# Designing a minibinder against 3-hydroxybutyryl-CoA dehydratase

The target is a bacterial 3-hydroxybutyryl-CoA dehydratase.

Target sequence: MTNITNITFSELKVGDCSHLSHQVTESDIRLFAASSGDNNPVHLDAEYASHTRFGHTIAHGMYSGVLISRVLGTQFPGPGTIYLSQSLNFCAPVLPNDTLTILLEVVALSDHKPVATLSCQITNQDEVVVCKGESVVLVPTEKQTVAMPPLPAFTEVDH

Starting binder sequence: GRYTAEDAAKYRAKRRALHREYVGVFERDKGGERERDRDFVEFHRFYRAQLERFRRRAREGDPEEEFRRFERAVRARLARVQRRAAARAARR

All structures here are models, and every effect on binding is a computed estimate that no experiment has tested.

## The binder near target His19 and Glu127

Step 1 makes the binder substitution Phe26Tyr, and the variant ranks far worse than the starting design. Phe26, in the binder's first helix, only grazes target His19, whereas the tyrosine packs against target His19 and Ser21. The pose shifts, however. New contacts form elsewhere, but binder Arg16 stops packing on target Gln125, binder Tyr22 loses its hydrogen bond to target Glu127, and binder Arg34 loses its salt bridge with target Asp16. Tyrosine differs from phenylalanine by just a hydroxyl, so the site may have no room for it without the binder moving. The starting design remains the incumbent, the best so far and the base for the next step.

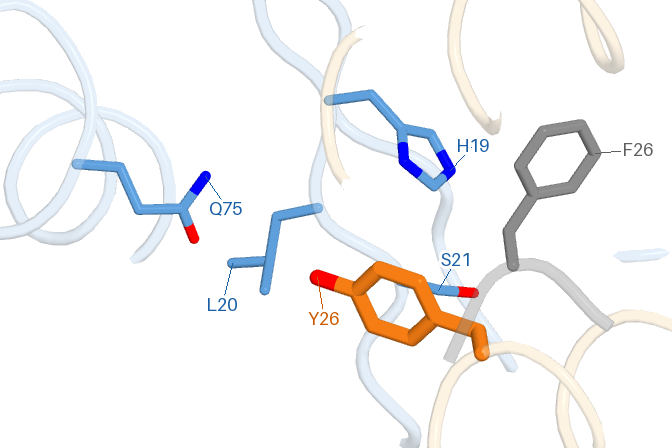
Phe26Tyr near target His19, Leu20, Ser21 and Gln75, with the old side chain in gray, the new one in orange and target residues in blue. Each close-up shows one of several predicted models, with close polar atoms joined by dashes; a bond that most other predictions lack is treated as absent in the text.

In step 2, Leu51Tyr also ranks far worse. Leu51, in the binder's second helix, packs against target Glu127, and the tyrosine keeps no steady contact with the target. A glutamate offers nonpolar carbons as well as a charged tip, and a compact aliphatic side chain plausibly fits against it better than a long, rigid ring. Binder Arg15 gains contacts with target Asp126, including a salt bridge, but these do not compensate, and Leu51 stays.

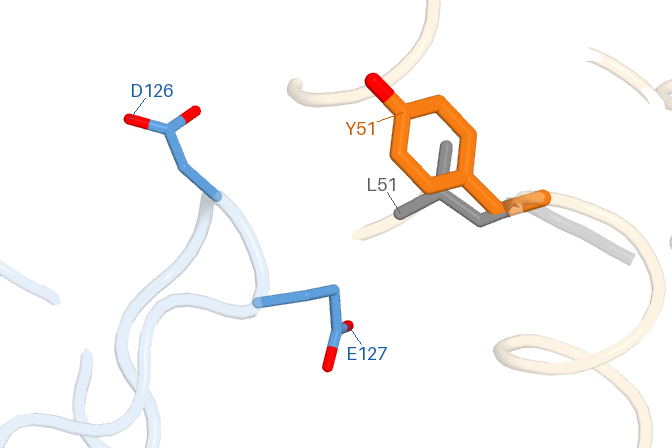
Leu51Tyr beside target Asp126 and Glu127.

Step 3 tries His44Gly/Arg48Asn, which ranks far worse and cannot be placed on the target with confidence. In the incumbent, binder His44 hydrogen-bonds to target Glu127, while binder Arg48 lies at the edge of contact with target Glu127 and Val129. Glycine removes the hydrogen-bonding side chain and tends to destabilize helices, and asparagine removes a positive charge near an acid. Either could be responsible, and both are discarded.

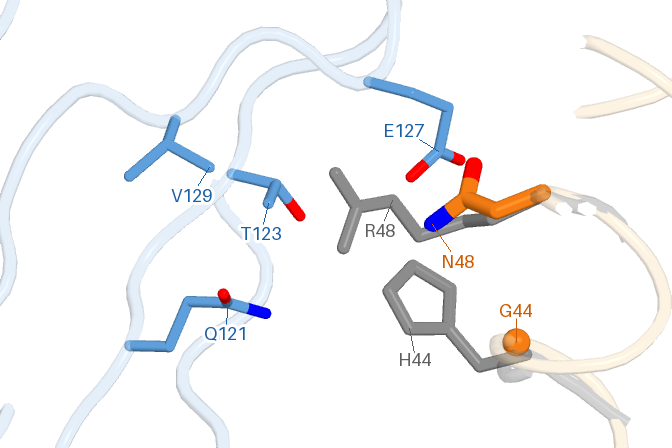
His44Gly/Arg48Asn laid onto the incumbent's pose, with target Gln121, Thr123, Glu127 and Val129.

## The patch around target Ile7 and Phe76

Glu33Trp, in step 4, ranks better. Glu33, in the binder's second helix, merely brushes target Ile4. The tryptophan packs against target Ile7, Asp16 and Phe76, so the likely benefit is a broad ring covering nonpolar surface that the glutamate leaves unused. The substitution also removes a negative charge from the neighborhood of target Asp16.

Next door, binder Arg34 gains a hydrogen bond to the backbone of target Glu11, though it also comes close to the like charge of target Lys13. Farther away, binder Arg15 forms a salt bridge with target Asp126. This variant becomes the incumbent.

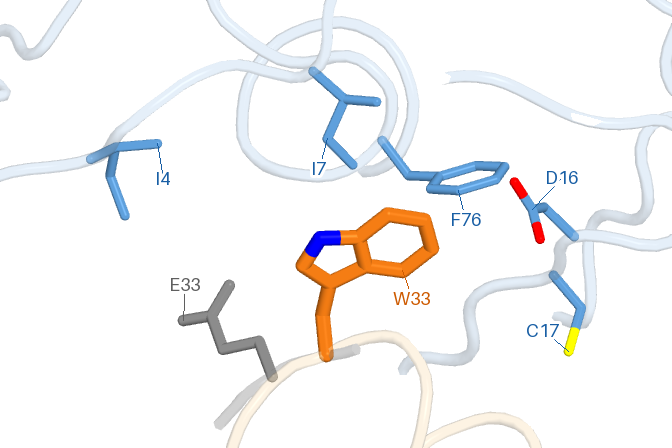
Glu33Trp among target Ile4, Ile7, Asp16, Cys17 and Phe76.

## Target Ser21, Thr123 and Glu127

Step 5, Val23Ser, ranks worse than the new incumbent. Val23, in the binder's first helix, packs on target Ser21, and the smaller serine hardly reaches it. Two facing serines might suggest a hydrogen bond, but none appears, and the position seems to need nonpolar bulk instead. The variant falls behind even though binder His44 gains packing on target Glu127 and binder Arg48 forms a salt bridge with it. The substitution is dropped.

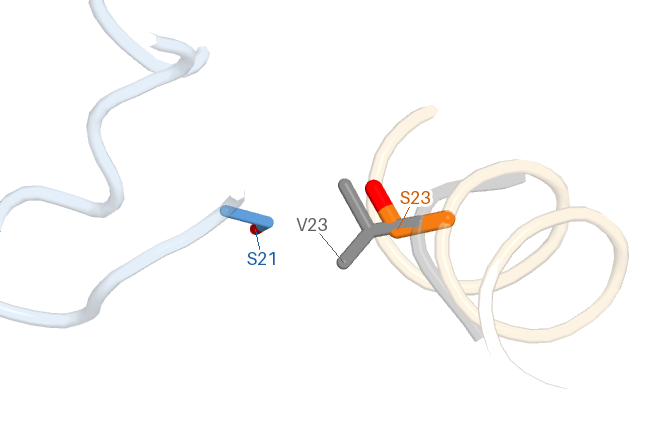
Val23Ser opposite target Ser21.

With Val23Leu/His44Lys in step 6, the design ranks better. Leu23 keeps the packing on target Ser21 with a somewhat larger side chain. At binder position 44, the histidine's hydrogen bond to target Glu127 gives way to a salt bridge and packing, and the lysine also packs on and hydrogen-bonds to target Thr123. Lysine suits such a site because its flexible carbon chain can lie along the surface while its charged amine reaches polar partners.

Binder Arg48 also gains a salt bridge with target Glu127, while binder His19 loses its packing on target Thr99. The contacts change more at position 44 than at 23, but neither substitution is tested alone, so the credit belongs to the pair. Both are carried forward.

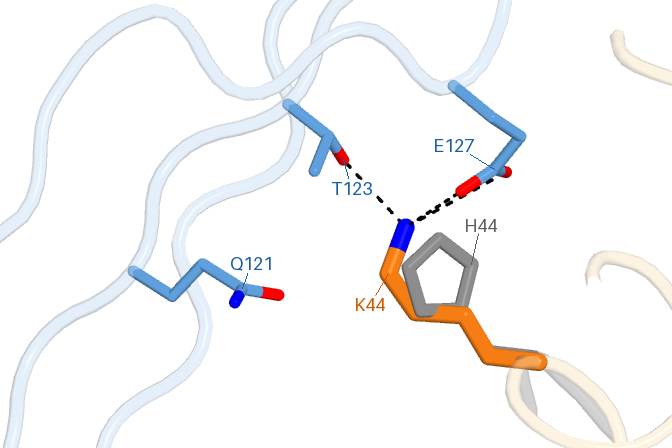
His44Lys with target Gln121, Thr123 and Glu127.

## The third helix and the binding face of the second

In step 7, Val81Ala ranks about the same as the incumbent. Position 81 lies in the binder's third helix, and neither residue makes steady contact with the target. Trimming this side chain appears to matter little to the modeled interface, and the incumbent keeps Val81.

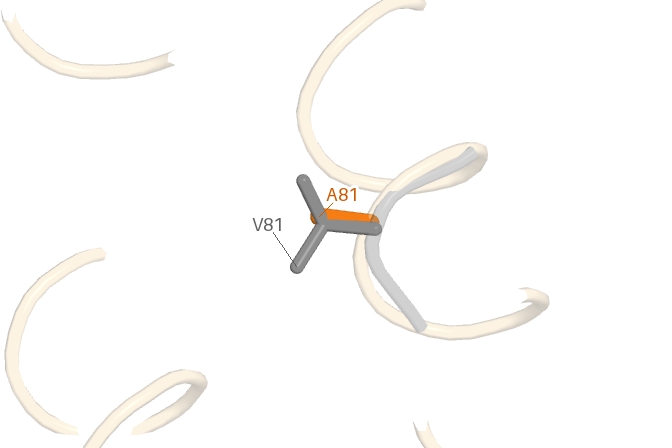
Val81Ala, with no target residue close enough to be drawn.

Step 8 introduces Trp33Arg, and the result ranks worse. The arginine still packs on target Ile7 and Phe76, but it loses the tryptophan's contact with target Asp16, and binder Asp37 stops packing on target Ser18. Although a positive residue near an aspartate looks attractive, the arginine forms no salt bridge with it. Glutamate and arginine both trail tryptophan here, which suggests that broad ring packing matters more than either charge. Trp33 is retained.

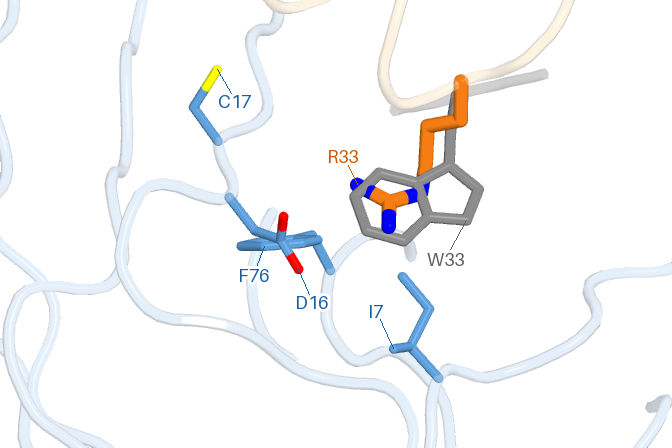
Trp33Arg near target Ile7, Asp16, Cys17 and Phe76.

Leu51Ile leaves the ranking essentially unchanged in step 9. The isoleucine packs on target Glu127 as the leucine does, and as the tyrosine of step 2 fails to do. This fits a site that accepts a medium aliphatic side chain with either branching pattern. Binder Arg12 gains packing on target Asp126, and binder Arg48 loses its salt bridge with target Glu127. With no net advantage, Leu51 stays.

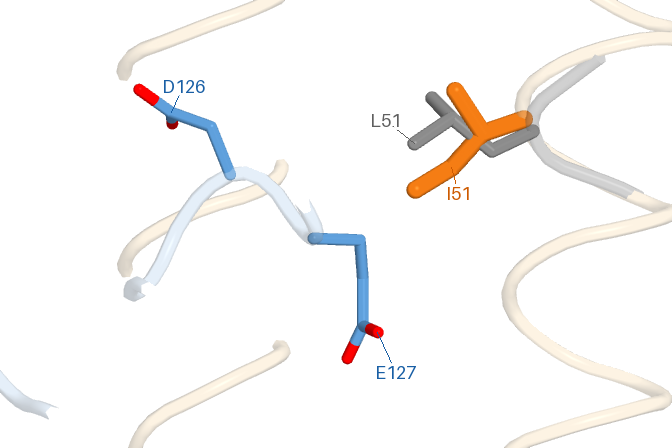
Leu51Ile beside target Asp126 and Glu127.

Step 10, Gln82Lys, ranks about level with the incumbent and is not adopted. Like its neighbor at 81, this residue of the binder's third helix has no lasting target contact before or after the substitution. The added positive charge presumably lies too far from the target's acids to help.

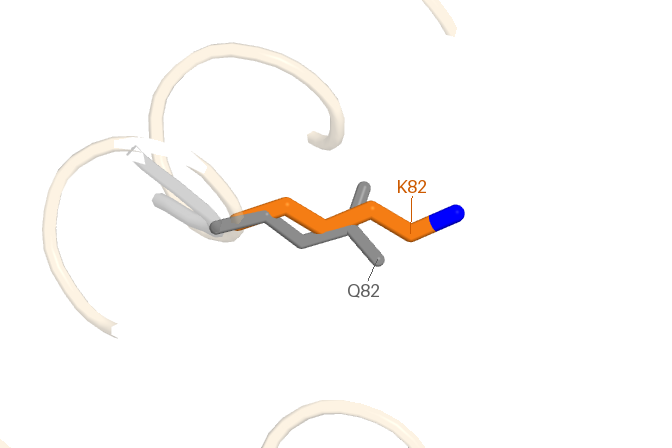
Gln82Lys, with no target residue near enough to show.

For step 11 the substitution is Phe40Ala, which ranks worse. Phe40, in the binder's second helix, spans target His19 and Thr101, whereas the alanine keeps only the contact with His19. Other binder residues gain packing: Phe26 on target His19, His19 on target Thr99, and Arg12 on target Asp126. These gains apparently cannot replace a ring that covers this stretch of the target's strands, so Phe40 remains.

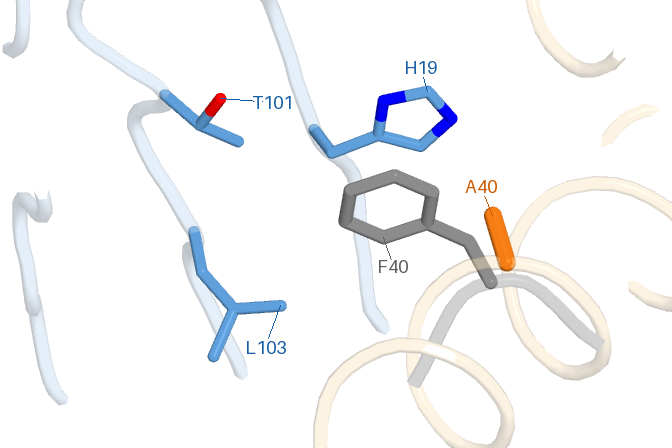
Phe40Ala facing target His19, Thr101 and Leu103.

Step 12 combines Leu23Ile/Trp33Arg and ranks worse. Binder Ile23 preserves the packing on target Ser21. This time binder Arg33 hydrogen-bonds to the backbone of target Thr5 and Gln75, in place of the tryptophan's packing on target Ile7, Asp16 and Phe76. Since Trp33Arg ranks worse by itself in step 8, it is the likelier cause, and the effect of the isoleucine remains unresolved. Neither is kept.

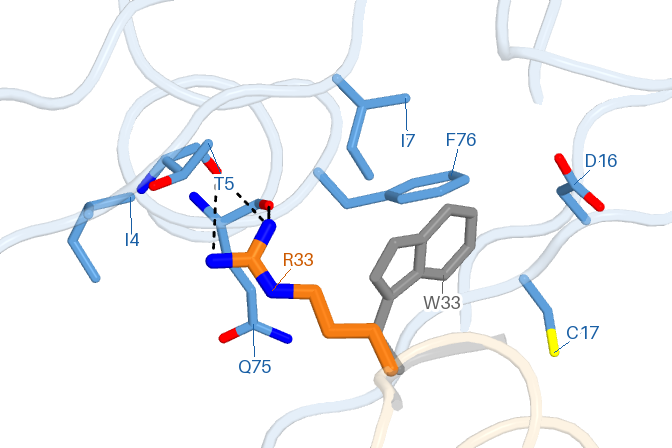
Trp33Arg with target Ile4, Thr5, Ile7, Asp16, Cys17, Gln75 and Phe76.

## The loop from target Gln125 to Glu127

In step 13, Arg15Tyr ranks better. Arg15, in the binder's first helix, makes a salt bridge with target Asp126, and the tyrosine packs against that residue instead. Binder Arg55 also gains a hydrogen bond to the backbone of Asp126. Giving up a salt bridge may cost little here, because exposed ion pairs compete with water and binder Arg16 already pairs with the same aspartate. A ring lying against the loop may therefore be the more useful contribution. The Tyr15 variant takes over as the incumbent.

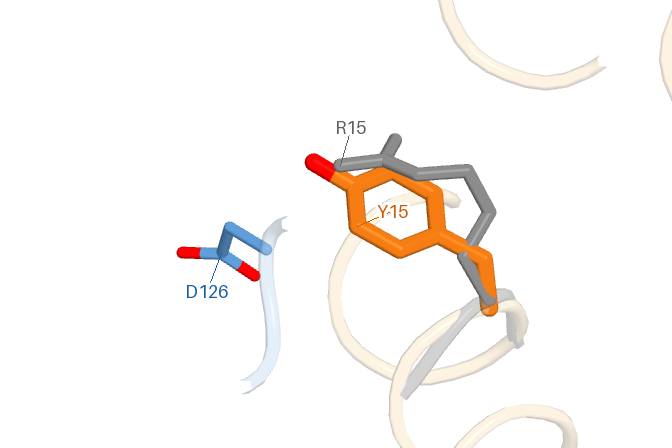
Arg15Tyr next to target Asp126.

Step 14 tests its neighbor with Arg16Val, and the ranking holds about even. The valine keeps the arginine's packing on target Gln125 but cannot make its salt bridge with target Asp126. Binder Arg12 now forms that bridge, binder Tyr15 hydrogen-bonds to the same aspartate, and binder Asp37 gains a hydrogen bond to the backbone of target His19. Nearby residues thus seem able to cover for the lost charge. The incumbent keeps Arg16.

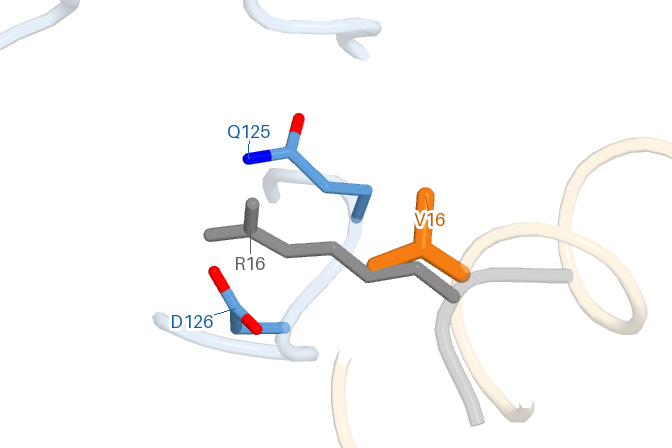
Arg16Val beside target Gln125 and Asp126.

Tyr47His, in step 15, likewise ranks about the same. Tyr47, in the binder's second helix, packs on target Glu127, and the histidine keeps that packing while adding a hydrogen bond. Binder Arg38 also gains a hydrogen bond to the backbone of target Gly15, but binder Arg48 loses its salt bridge with Glu127. The changes may offset one another, as a glutamate can accommodate only so many polar partners. Tyr47 stays.

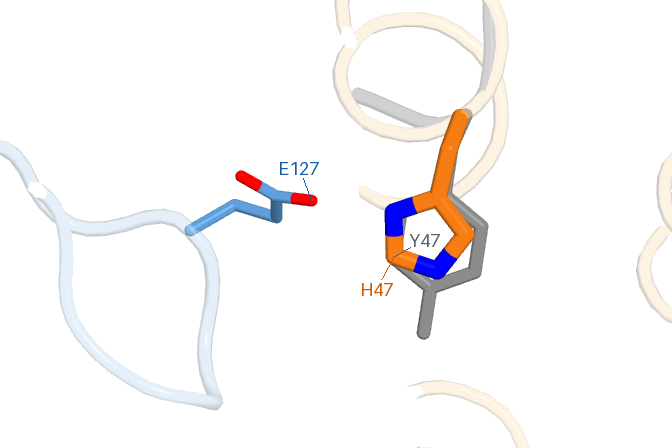
Tyr47His against target Glu127.

## Around target Asp126, His19 and Asp16

Step 16 pairs Arg16Glu/Phe40Leu, and the design ranks far worse. Binder Glu16 still packs on target Gln125, but it puts a negative charge close to target Asp126 where there had been a salt bridge. Binder Leu40 packs on target His19 and, like the alanine of step 11, misses Thr101. Binder Tyr15 and Asp37 gain hydrogen bonds and binder His19 gains packing, without rescuing the variant.

A neutral valine is tolerated at position 16, so repulsion is a more plausible problem there than the missing bridge. How the penalty divides between that and the reduced packing at position 40 is unknown, and both substitutions are discarded.

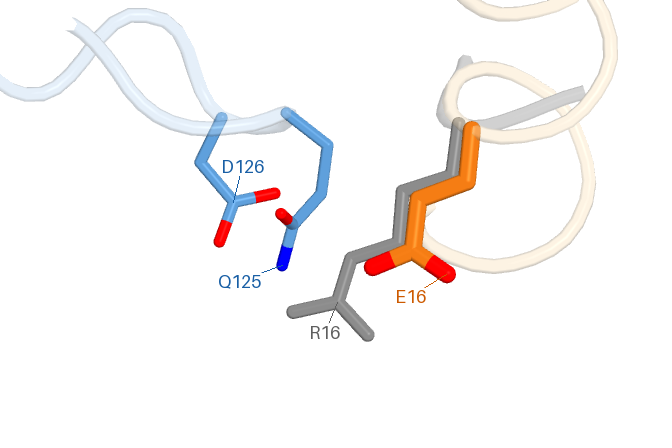
Arg16Glu near target Gln125 and Asp126.

In step 17, Arg34Pro/Leu51Phe ranks far worse, and the modeling finds no reliable placement for it. In the incumbent, binder Arg34 bridges to target Asp16 and hydrogen-bonds to the backbone of target Glu11, while binder Leu51 packs on target Glu127. Proline would remove the arginine's unfavorable approach to target Lys13, but it cannot make those favorable contacts, and its lack of a backbone NH can disrupt the helix. Phenylalanine puts a ring where tyrosine fares badly in step 2. Either could contribute, and the incumbent is unchanged.

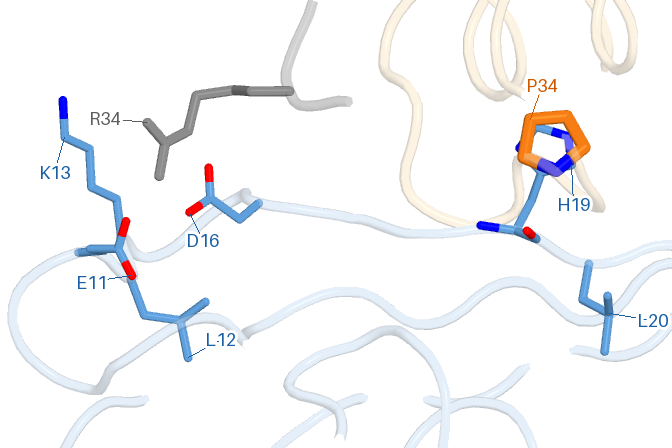
Arg34Pro laid onto the incumbent's pose, with target Glu11, Leu12, Lys13, Asp16, His19 and Leu20.

## What this target wants from a binder

The best design overall is the incumbent from step 13, carrying Arg15Tyr/Val23Leu/Glu33Trp/His44Lys. It ranks far better than the starting design, and its interface is predicted with confidence.

Final binder sequence: GRYTAEDAAKYRAKYRALHREYLGVFERDKGGWRERDRDFVEFKRFYRAQLERFRRRAREGDPEEEFRRFERAVRARLARVQRRAAARAARR

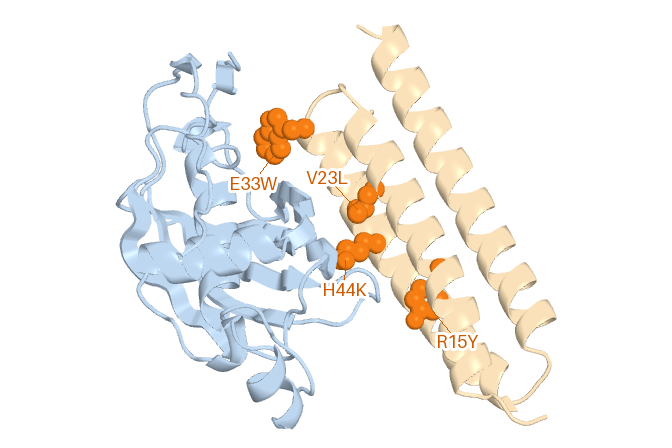
The final complex, with the target in pale blue, the binder in pale orange and the side chains that differ from the start as orange spheres.

The binder's first two helices carry the modeled interface. At one end, the predictions favor a large aromatic at binder position 33, covering target Ile7, Asp16 and Phe76, beside Arg34, which pairs with Asp16. Across the target's strands, they favor phenylalanine at binder position 40 to span His19 and Thr101, and an aliphatic residue at 23 against Ser21. Binder Asp37 and Val41 also contact these strands, though no step varies them.

Around the target's acidic loop, the predictions favor a mixture of packing and positive charge. Binder Tyr15 lies against target Asp126, and either arginine or valine at 16 packs on target Gln125. Binder Lys44, adopted together with Leu23, reaches target Thr123 and Glu127. That glutamate is also met by binder Tyr22 and Arg48, by tyrosine or histidine at 47, and by leucine or isoleucine at 51.

The predictions disfavor tyrosine at binder positions 26 and 51, serine at 23, a charged residue in place of Trp33, and a small residue at 40. On the weaker evidence of paired substitutions, they also argue against an acid facing target Asp126 and against glycine or proline on the binding face of the second helix. The substitutions tried in the third helix, away from the target, bring no predicted benefit.